Mutating a minibinder against phage tail assembly chaperone G

The target is tail assembly chaperone G from an Enterococcus phage, possibly just one domain of it. The site is mostly helical, with adjoining loops, and mixes acidic side chains with hydrophobic ones. The binder is a 68-residue miniprotein. Every structure and every effect on binding described here is computed, not measured.

Target sequence: MLEIKHEELRLTVNNNGKPKTYVQSKIPMKRVLEYTEGEIGLFEKAAEQGREGASELELLDYRIGFVSKLFDDEDVTKEMLLEELDANEKEIIFDIINCRVLGNEKQEMVLSDDPKD

Starting binder sequence: SEPAIIREMMILLRLKLGLPADPGPVYRAMQRAVREGDREGLIEALREKGLSEEKVEEAMARFRELVQ

Modelled complex:
């Protein structure tokens, strides 16, 4: 389970019935630069291949790998995240990149109303 | 060059102007703006991402510098 809590990233995995939690409490500014360069690289590669941009799958794959490195722990790998994350948790990968790494605000709370659906 | 222009713009947008995490529409709009001169499409893409008018103006001023 991947969550953002009080400016921390927490990953809890089930290690054979014993939960283990990995915590990342700060993201150095160099990580913002690293993310930005890698993202640009995906789009530059697509342009070299005649495509209009990186695919959703390429971006998700890149983002998952990047988030795994944010924990600064050799045990936390892209493969671990791919195995441990629920399919409905892919949205939190986007939120981590947008809000925690890039420093942007969540946009959904601008409306006080309920979601349409 | 197109790659260099887009690279400089994405650095500005990500590090200073707060572009949200999904860059695809803006990246494609920049390609069209460089290749075809469609600056209106780039402005619209930036607005759709929620950038303020000040930020859109700053981005476009930089874009114009880079394409000259």
């Amino acid at each position: 389970m991947l969550e953002i809590k009080h400016e921390e990233l927490r990953l809890t995995v089930n290690n054979n019935g014993k939960p283990k939690t990995y915590v990342q409490s700060k993201i150095p500014m160099k990580r913002v630069l690293e993310y930005t360069e890698g993202e640009i690289g995906l789009f530059e590669k697509a342009a070299e291949q005649g495509r209009e941009g990186a695919s959703e799958l390429e971006l998700l794959d890149y983002r998952i790998g990047f988030v795994s490195k944010l924990f600064d722990d050799e045990d936390v790998t892209k493969e671990m995240l791919l195995e441990e994350l629920d399919a409905n948790e892919k949205e939190i990968i986007f939120d981590i990149i947008n809000c925690r790494v890039l420093g942007n605000e969540k946009q959904e709370m601008v409306l006080s109303d309920d979601p349409k659906d | 060059s197109e790659p260099a222009i887009i690279r400089e713009m994405m650095i500005l947008l990500r590090l200073k102007l707060g572009l949200p995490a999904d860059p695809g529409p803006v990246y494609r709009a920049m390609q069209r703006a460089v290749r075809e001169g469609d600056r209106e499409g780039l402005i619209e893409a930036l607005r759709e991402k929620g950038l303020s008018e000040e930020k859109v103006e700053e981005a476009m001023a930089r874009f114009r510098e880079l394409v000259q």

Each trial mutates the baseline, the best binder so far, and is compared with it.

The first trial changes glycine 18 to asparagine and aspartate 22 to asparagine, both in the loop between the binder's first two helices. Gly18 only grazes the target's Asn104, and Asp22 its Arg63 and Phe94. Introduce the pair and what you get is a predicted improvement in binding. Asn18 hydrogen-bonds to the target's Asn98 and Gln107, and Asn22 to its Glu56. Neutral amides probably suit these partners, though either mutation could drive the gain. Both enter the baseline.

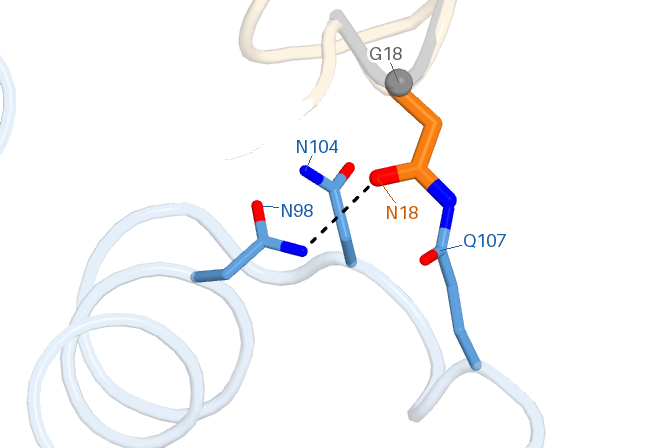
Glycine 18 to asparagine near the target's Asn98, Asn104 and Gln107, with the old binder overlaid on the new pose, the old residue gray, the new orange and the target's residues blue. Each close-up shows one of several predicted models, with close polar atoms joined by dashes; the text goes by what most predictions agree on, which may be fewer bonds.

Next come methionine 10 to leucine, in the first helix, and alanine 21 to tyrosine, in the loop. Met10 rests on the target's Ile40, while Ala21 touches its Phe94 and bonds through the backbone to its Arg63. Our model suggests that the pair does not affect recognition of the target. These contacts all survive, so the replacements may simply do the same jobs. The baseline stands.

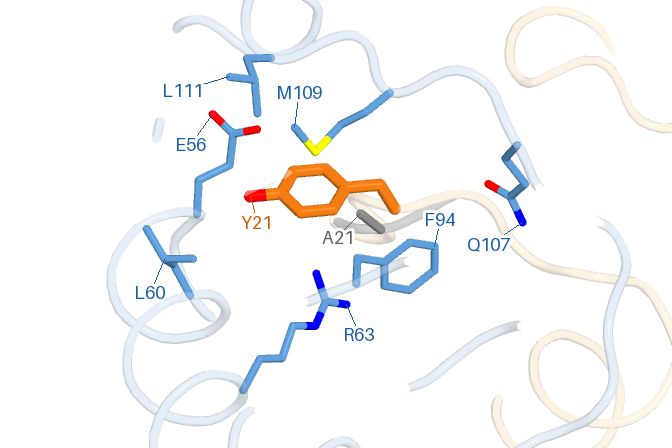
Alanine 21 to tyrosine, with the target's Arg63, Phe94 and Gln107.

Isoleucine 11 to phenylalanine and arginine 14 to phenylalanine both alter the first helix. Ile11 brushes the target's Thr36. Arg14 forms a salt bridge with the target's Glu39, lies against Phe94 and Leu102, and bonds through its backbone to Asn104. Predicted binding strength for this variant seems lower than for the baseline. Both rings reach the target's Thr36 and Ile40, but that packing probably cannot replace the lost salt bridge.

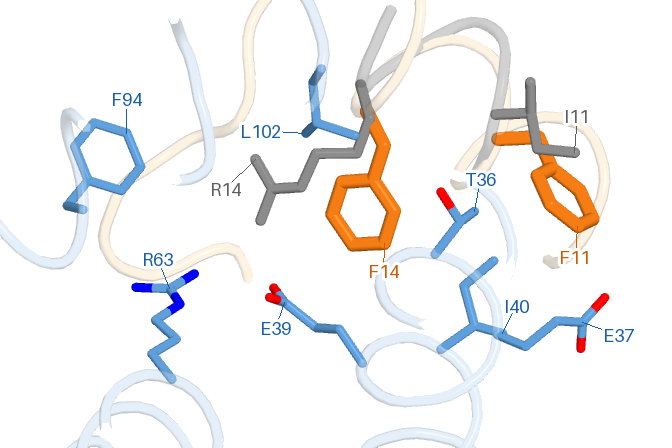
Isoleucine 11 to phenylalanine and arginine 14 to phenylalanine, with the target's Thr36, Glu39 and Ile40.

Another trial combines arginine 14 to lysine with arginine 32 to leucine, in the second helix. The two arginines pair with the target's Glu39 and Glu52, respectively. Make these mutations and the result is a predicted decline in binding. Lys14 keeps its salt bridge but leaves the target's Phe94 and Leu102, Leu32 finds no lasting partner, and the binder shifts. Charge alone may be insufficient at position 14, although losing the other bridge could also be responsible.

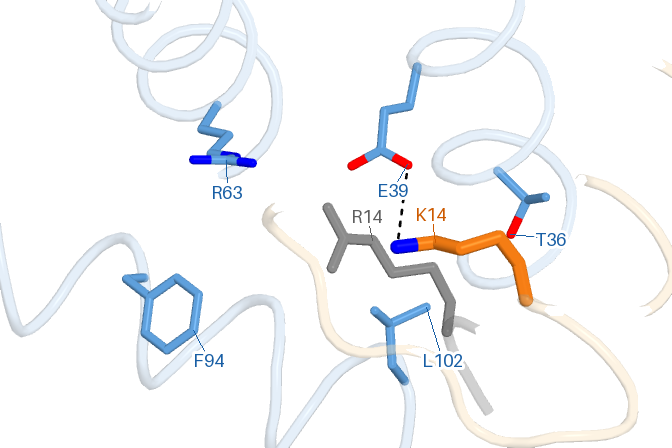
Arginine 14 to lysine, with the target's Glu39, Phe94 and Leu102.

Proline 23 to asparagine replaces a ring that sits on the target's Phe43 at the start of the binder's second helix. Our model suggests that this greatly hinders recognition of the target. No reliable bound arrangement emerges, so there are no contacts to explain the result.

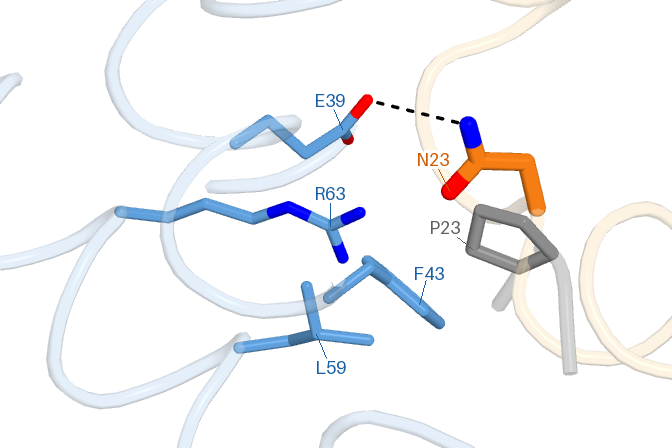
Proline 23 to asparagine, with the target's Glu39, Phe43, Leu59 and Arg63.

Leucine 15 to tryptophan, in the first helix, comes with glycine 24 to asparagine, in the second. Leu15 touches the target's Val32 and Leu102, and Gly24 skims its Phe43, Glu52 and Gly53. Computed binding strength seems level with the baseline, which is retained. Trp15 hydrogen-bonds to the target's Thr36 and Asn24 to the backbone of its Ala54, but packing lost elsewhere may cancel these gains.

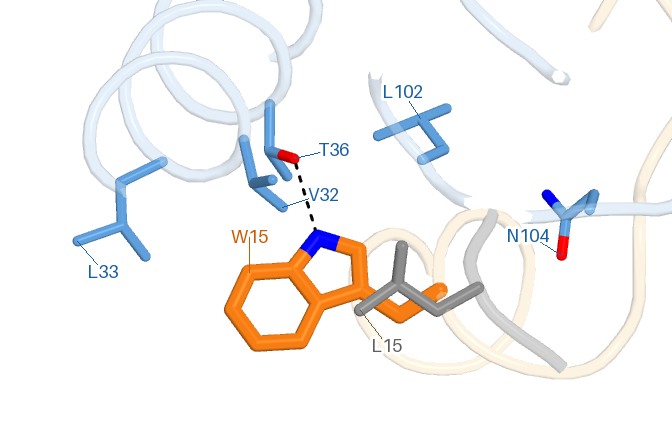
Leucine 15 to tryptophan, with the target's Val32, Leu33 and Thr36.

Now take leucine 15 to methionine and asparagine 18 to valine. Leu15 lies against the target's Val32 and Leu102, and Asn18 bonds to its Asn98 and Gln107. Introduce both and you get a decline in modelled binding. Met15 keeps only the Val32 contact, and valine's side chain cannot form hydrogen bonds. Either loss could contribute.

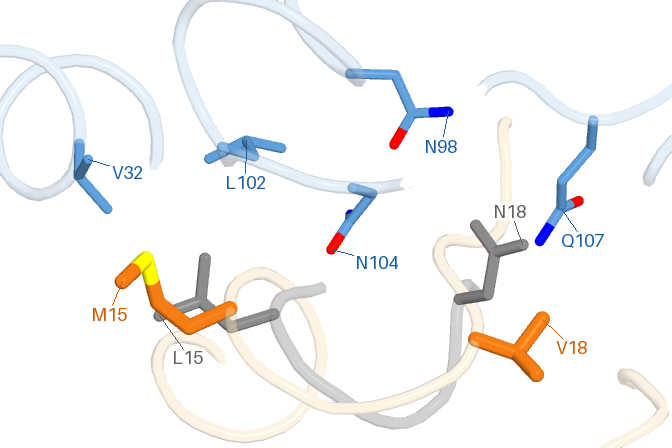
Leucine 15 to methionine and asparagine 18 to valine, with the target's Val32, Asn98, Leu102 and Gln107.

Arginine 7 to lysine is tried with alanine 21 to valine. Arg7, in the first helix, pairs with the target's Glu37 and touches Ile40, while Ala21 meets its Arg63 and Phe94. The model suggests that these mutations hinder recognition. Both positions keep their partners, so local contacts offer no explanation, but the binder moves and its second helix loses packing on the target's Glu44 and Ala47.

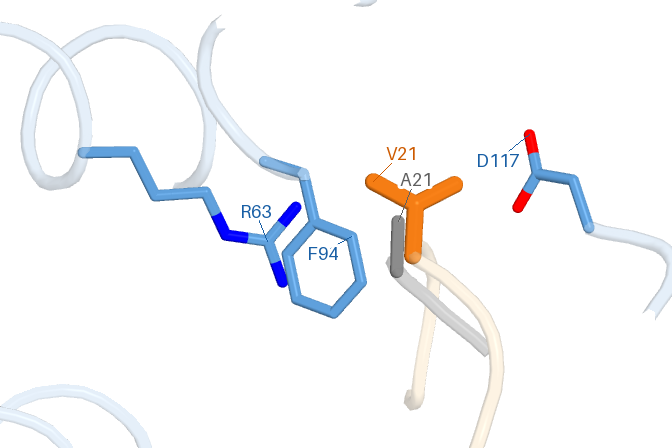
Alanine 21 to valine, with the target's Arg63 and Phe94.

The next mutations are asparagine 22 to tyrosine and tyrosine 27 to methionine. Asn22 bonds to the target's Glu56, and Tyr27, in the second helix, covers its Phe43, Glu44 and Ala47. Predicted binding seems weaker than for the baseline. In a shifted pose, Tyr22 lies against the target's Arg63 and Phe94, while Met27 keeps only Phe43. The missing hydrogen bond and reduced coverage are both plausible causes.

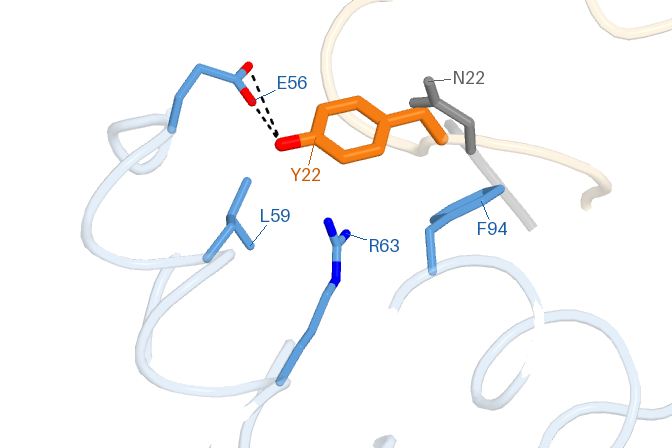
Asparagine 22 to tyrosine, with the old binder overlaid on the new pose and the target's Glu56, Leu59, Arg63 and Phe94.

Isoleucine 6 to valine trims a first-helix residue that has no lasting contact with the target. Make this mutation and what you get is improved binding in the prediction. Val6 has no partner either, though the binder's Leu15 now touches the target's Thr36. The contacts do little to explain the gain, which may be indirect. Val6 joins the baseline.

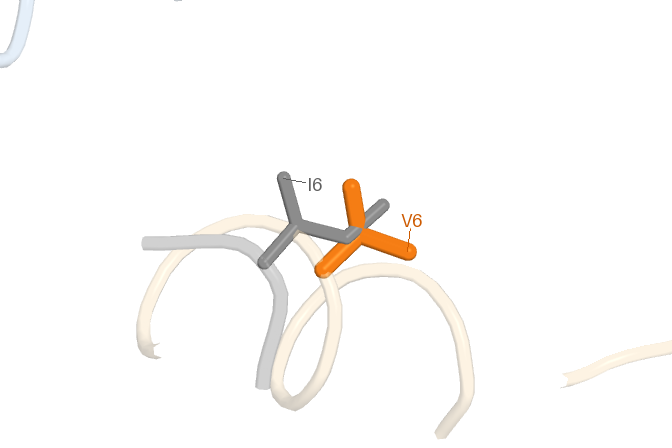
Isoleucine 6 to valine, with no target residue close enough to draw.

Proline 23 to asparagine returns on this baseline, where Pro23 still rests on the target's Phe43. Our model suggests that it now leaves recognition about unchanged. Asn23 keeps that contact and hydrogen-bonds to the target's Glu39. Two such different outcomes warn against calling proline essential, or asparagine safe. Pro23 stays.

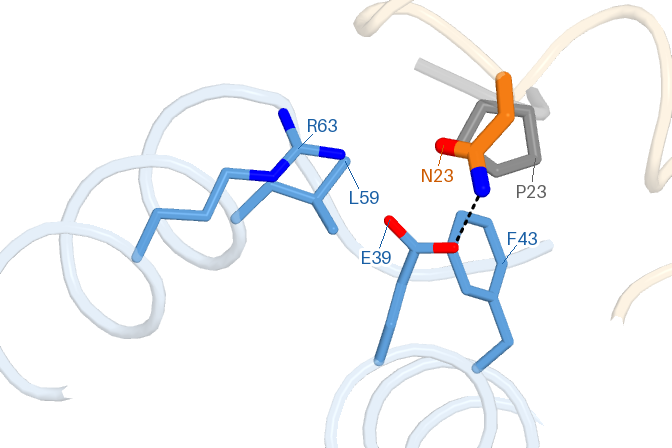
Proline 23 to asparagine on the Val6 baseline, with the target's Glu39 and Phe43.

Tyrosine 27 to tryptophan and glutamine 31 to arginine both alter the second helix. Tyr27 touches the target's Phe43 and Glu44, and Gln31 just reaches its Ala47. Predicted binding strength seems higher than for the baseline. Trp27 spans the target's Phe43, Ala47 and Gly53, Arg31 remains peripheral, and the binder's Arg28 gains a bond to the backbone of the target's Glu52. The broader ring plausibly suits this nonpolar patch, although its effect is not isolated. Both mutations are carried forward.

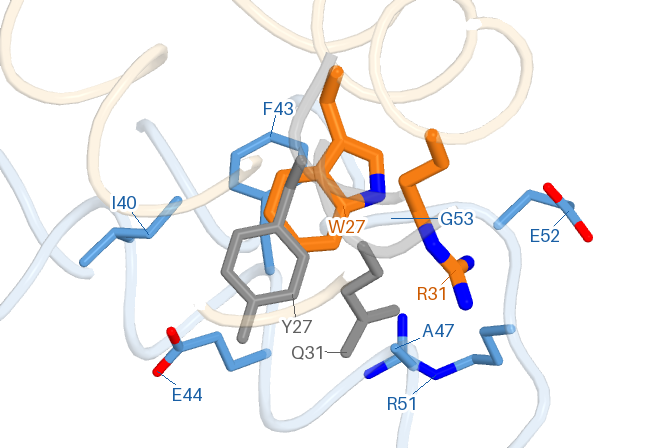
Tyrosine 27 to tryptophan and glutamine 31 to arginine, with the target's Phe43, Ala47, Glu52 and Gly53.

Asparagine 22 to aspartate is paired with arginine 39 to valine. Asn22 bonds to the target's Glu56, whereas Arg39, in the binder's third helix, has no stable partner on the target. Introduce these and you get a steep predicted decline in binding. Val39 is also out of contact, while Asp22 puts a negative charge beside Glu56. Repulsion may explain why the binder shifts and its Asn18 loses the target's Asn98.

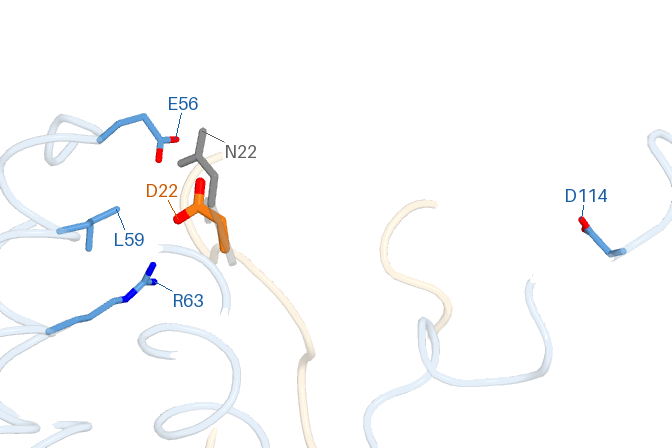
Asparagine 22 to aspartate, with the target's Glu56, Leu59 and Arg63.

Next are alanine 21 to phenylalanine and lysine 49 to tyrosine. Ala21 meets the target's Arg63 and Phe94, and Lys49, in the third helix, makes no lasting target contact. The model suggests that the pair severely hinders recognition. Phe21 keeps Phe94 but loses the backbone bond to Arg63, and the binder's Asn18 loses bonds to the target's Glu105 and Gln107. The loop may be disturbed, but bulk alone is a poor explanation, since tyrosine was tolerated at position 21. Tyr49, though out of contact, could contribute.

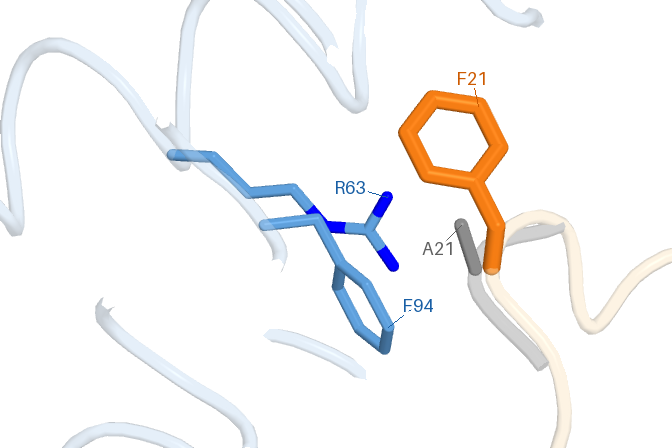
Alanine 21 to phenylalanine, with the target's Arg63 and Phe94.

Tryptophan 27 to arginine replaces the ring lying across the target's Phe43, Ala47 and Gly53. Computed binding strength seems lower than for the baseline. Arg27 retains only Phe43. This single mutation supports the inference that the patch prefers a broad aromatic face to a flexible, charged chain.

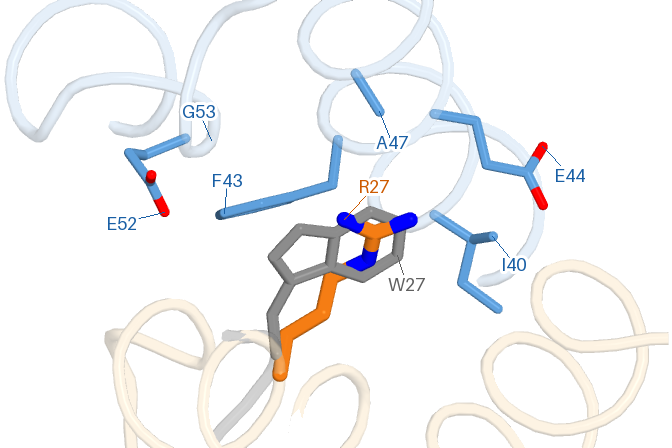
Tryptophan 27 to arginine, with the target's Phe43, Ala47 and Gly53.

Arginine 14 to tyrosine tests the residue that pairs with the target's Glu39 and lies against its Phe94 and Leu102. Introduce it and what you get is a large drop in predicted binding. Tyr14 hydrogen-bonds to Glu39 and packs against the target's Tyr35, Thr36 and Ile40 instead. Like phenylalanine and lysine, it misses Phe94 and Leu102, suggesting that arginine's combination of charge and packing matters.

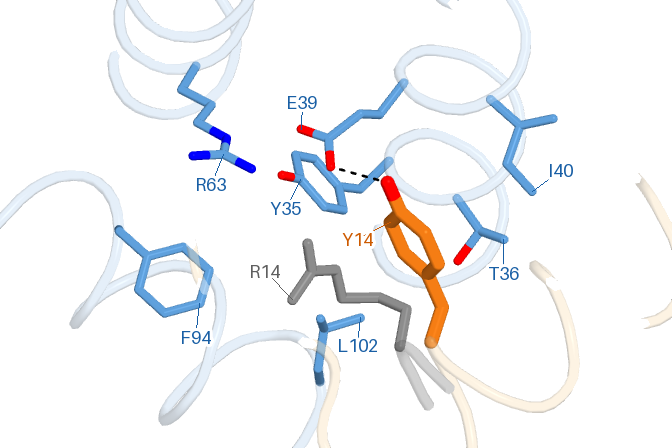
Arginine 14 to tyrosine, with the target's Tyr35, Thr36, Glu39, Phe94 and Leu102.

Leucine 15 to isoleucine accompanies another try of asparagine 22 to aspartate. Leu15 touches the target's Thr36, and Asn22 bonds to its Glu56. Our model suggests that recognition is greatly hindered. Ile15 adds the target's Leu33, but Asp22 has no lasting partner and the binder shifts. The same contacts vanish elsewhere as in the earlier Asp22 trial, pointing toward the shared mutation.

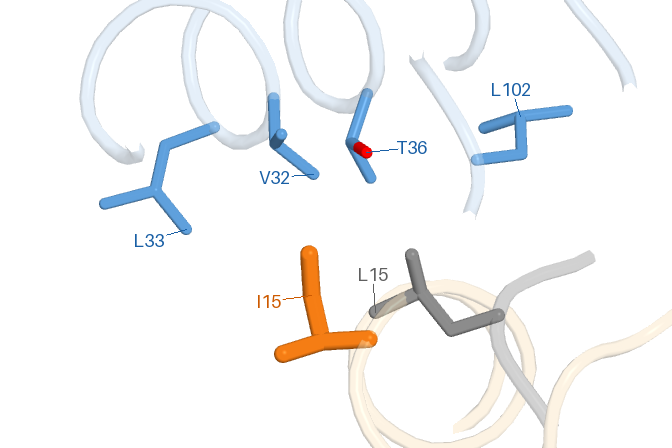
Leucine 15 to isoleucine, with the target's Val32, Leu33 and Thr36.

Asparagine 18 to leucine and asparagine 22 to histidine both alter the loop. Asn18 bonds to the target's Asn98, Gln107 and the backbone of Glu105, and Asn22 to its Glu56. Predicted binding seems far weaker than for the baseline. The model finds no dependable placement for the binder, so disruption of these hydrogen bonds is only a plausible cause.

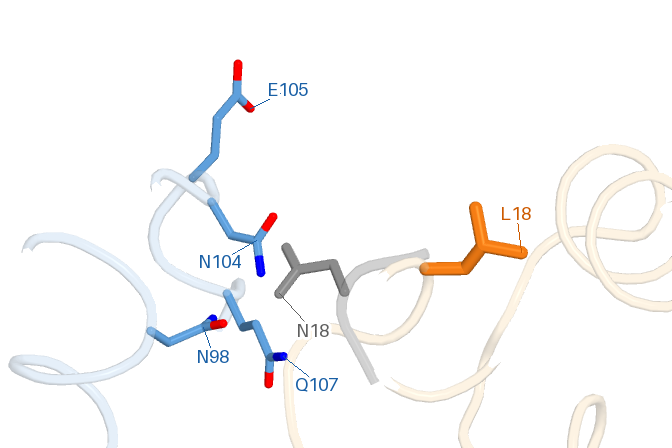
Asparagine 18 to leucine, with the variant overlaid on the earlier pose and the target's Asn98, Asn104, Glu105 and Gln107.

Asparagine 18 to glutamine comes with leucine 19 to lysine. Asn18 holds the same hydrogen-bond network, while its loop neighbor Leu19 lightly touches the target's Phe94 and Gln107. Make both mutations and you get a sharp predicted decline in binding. Gln18 only rests against the target's Asn104, and Lys19 makes no lasting contact. The longer amide may overshoot its partners, though lysine could share responsibility.

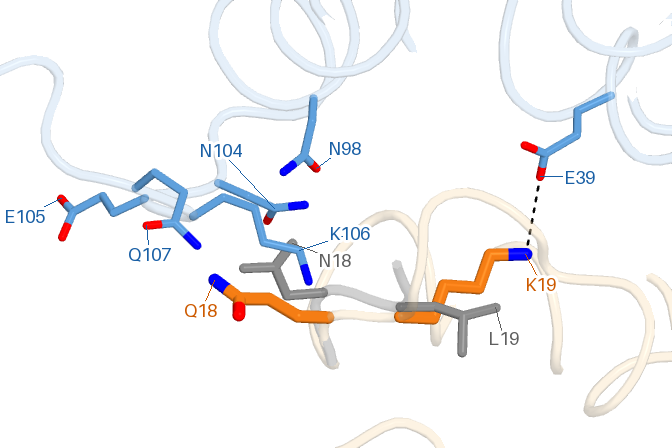
Asparagine 18 to glutamine and leucine 19 to lysine, with the target's Asn98, Asn104, Glu105 and Gln107.

The best design overall carries isoleucine 6 to valine, glycine 18 to asparagine, aspartate 22 to asparagine, tyrosine 27 to tryptophan and glutamine 31 to arginine. It is predicted to bind far better than the starting binder, and its interface is modelled with confidence.

Final binder sequence: SEPAIVREMMILLRLKLNLPANPGPVWRAMRRAVREGDREGLIEALREKGLSEEKVEEAMARFRELVQ

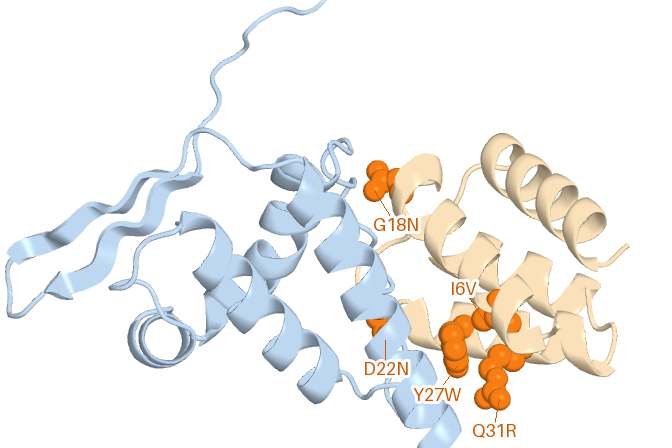
The whole final complex, with the target pale blue, the binder pale orange and the side chains that differ from the start as orange spheres.

The predictions favor four main features in a binder for this target. Position 14 needs arginine, to pair with the target's Glu39 while packing against its Phe94 and Leu102. Position 18 suits a short amide that bonds to the target's Asn98, Glu105 backbone and Gln107, and position 22 a neutral amide facing its Glu56. Position 27 wants a broad aromatic ring over the target's Phe43, Ala47 and Gly53. In support, the binder's Arg7 pairs with the target's Glu44, Met10 rests on Ile40, Pro23 on Phe43, and the Ala21 backbone bonds to Arg63. Valine is favored at position 6, for reasons that remain unclear.

The predictions argue against replacing Arg14, placing a negative charge at position 22, using a nonpolar or longer side chain at 18, or putting a flexible chain at 27. The evidence is most direct at positions 14 and 27, where mutations were also tested alone.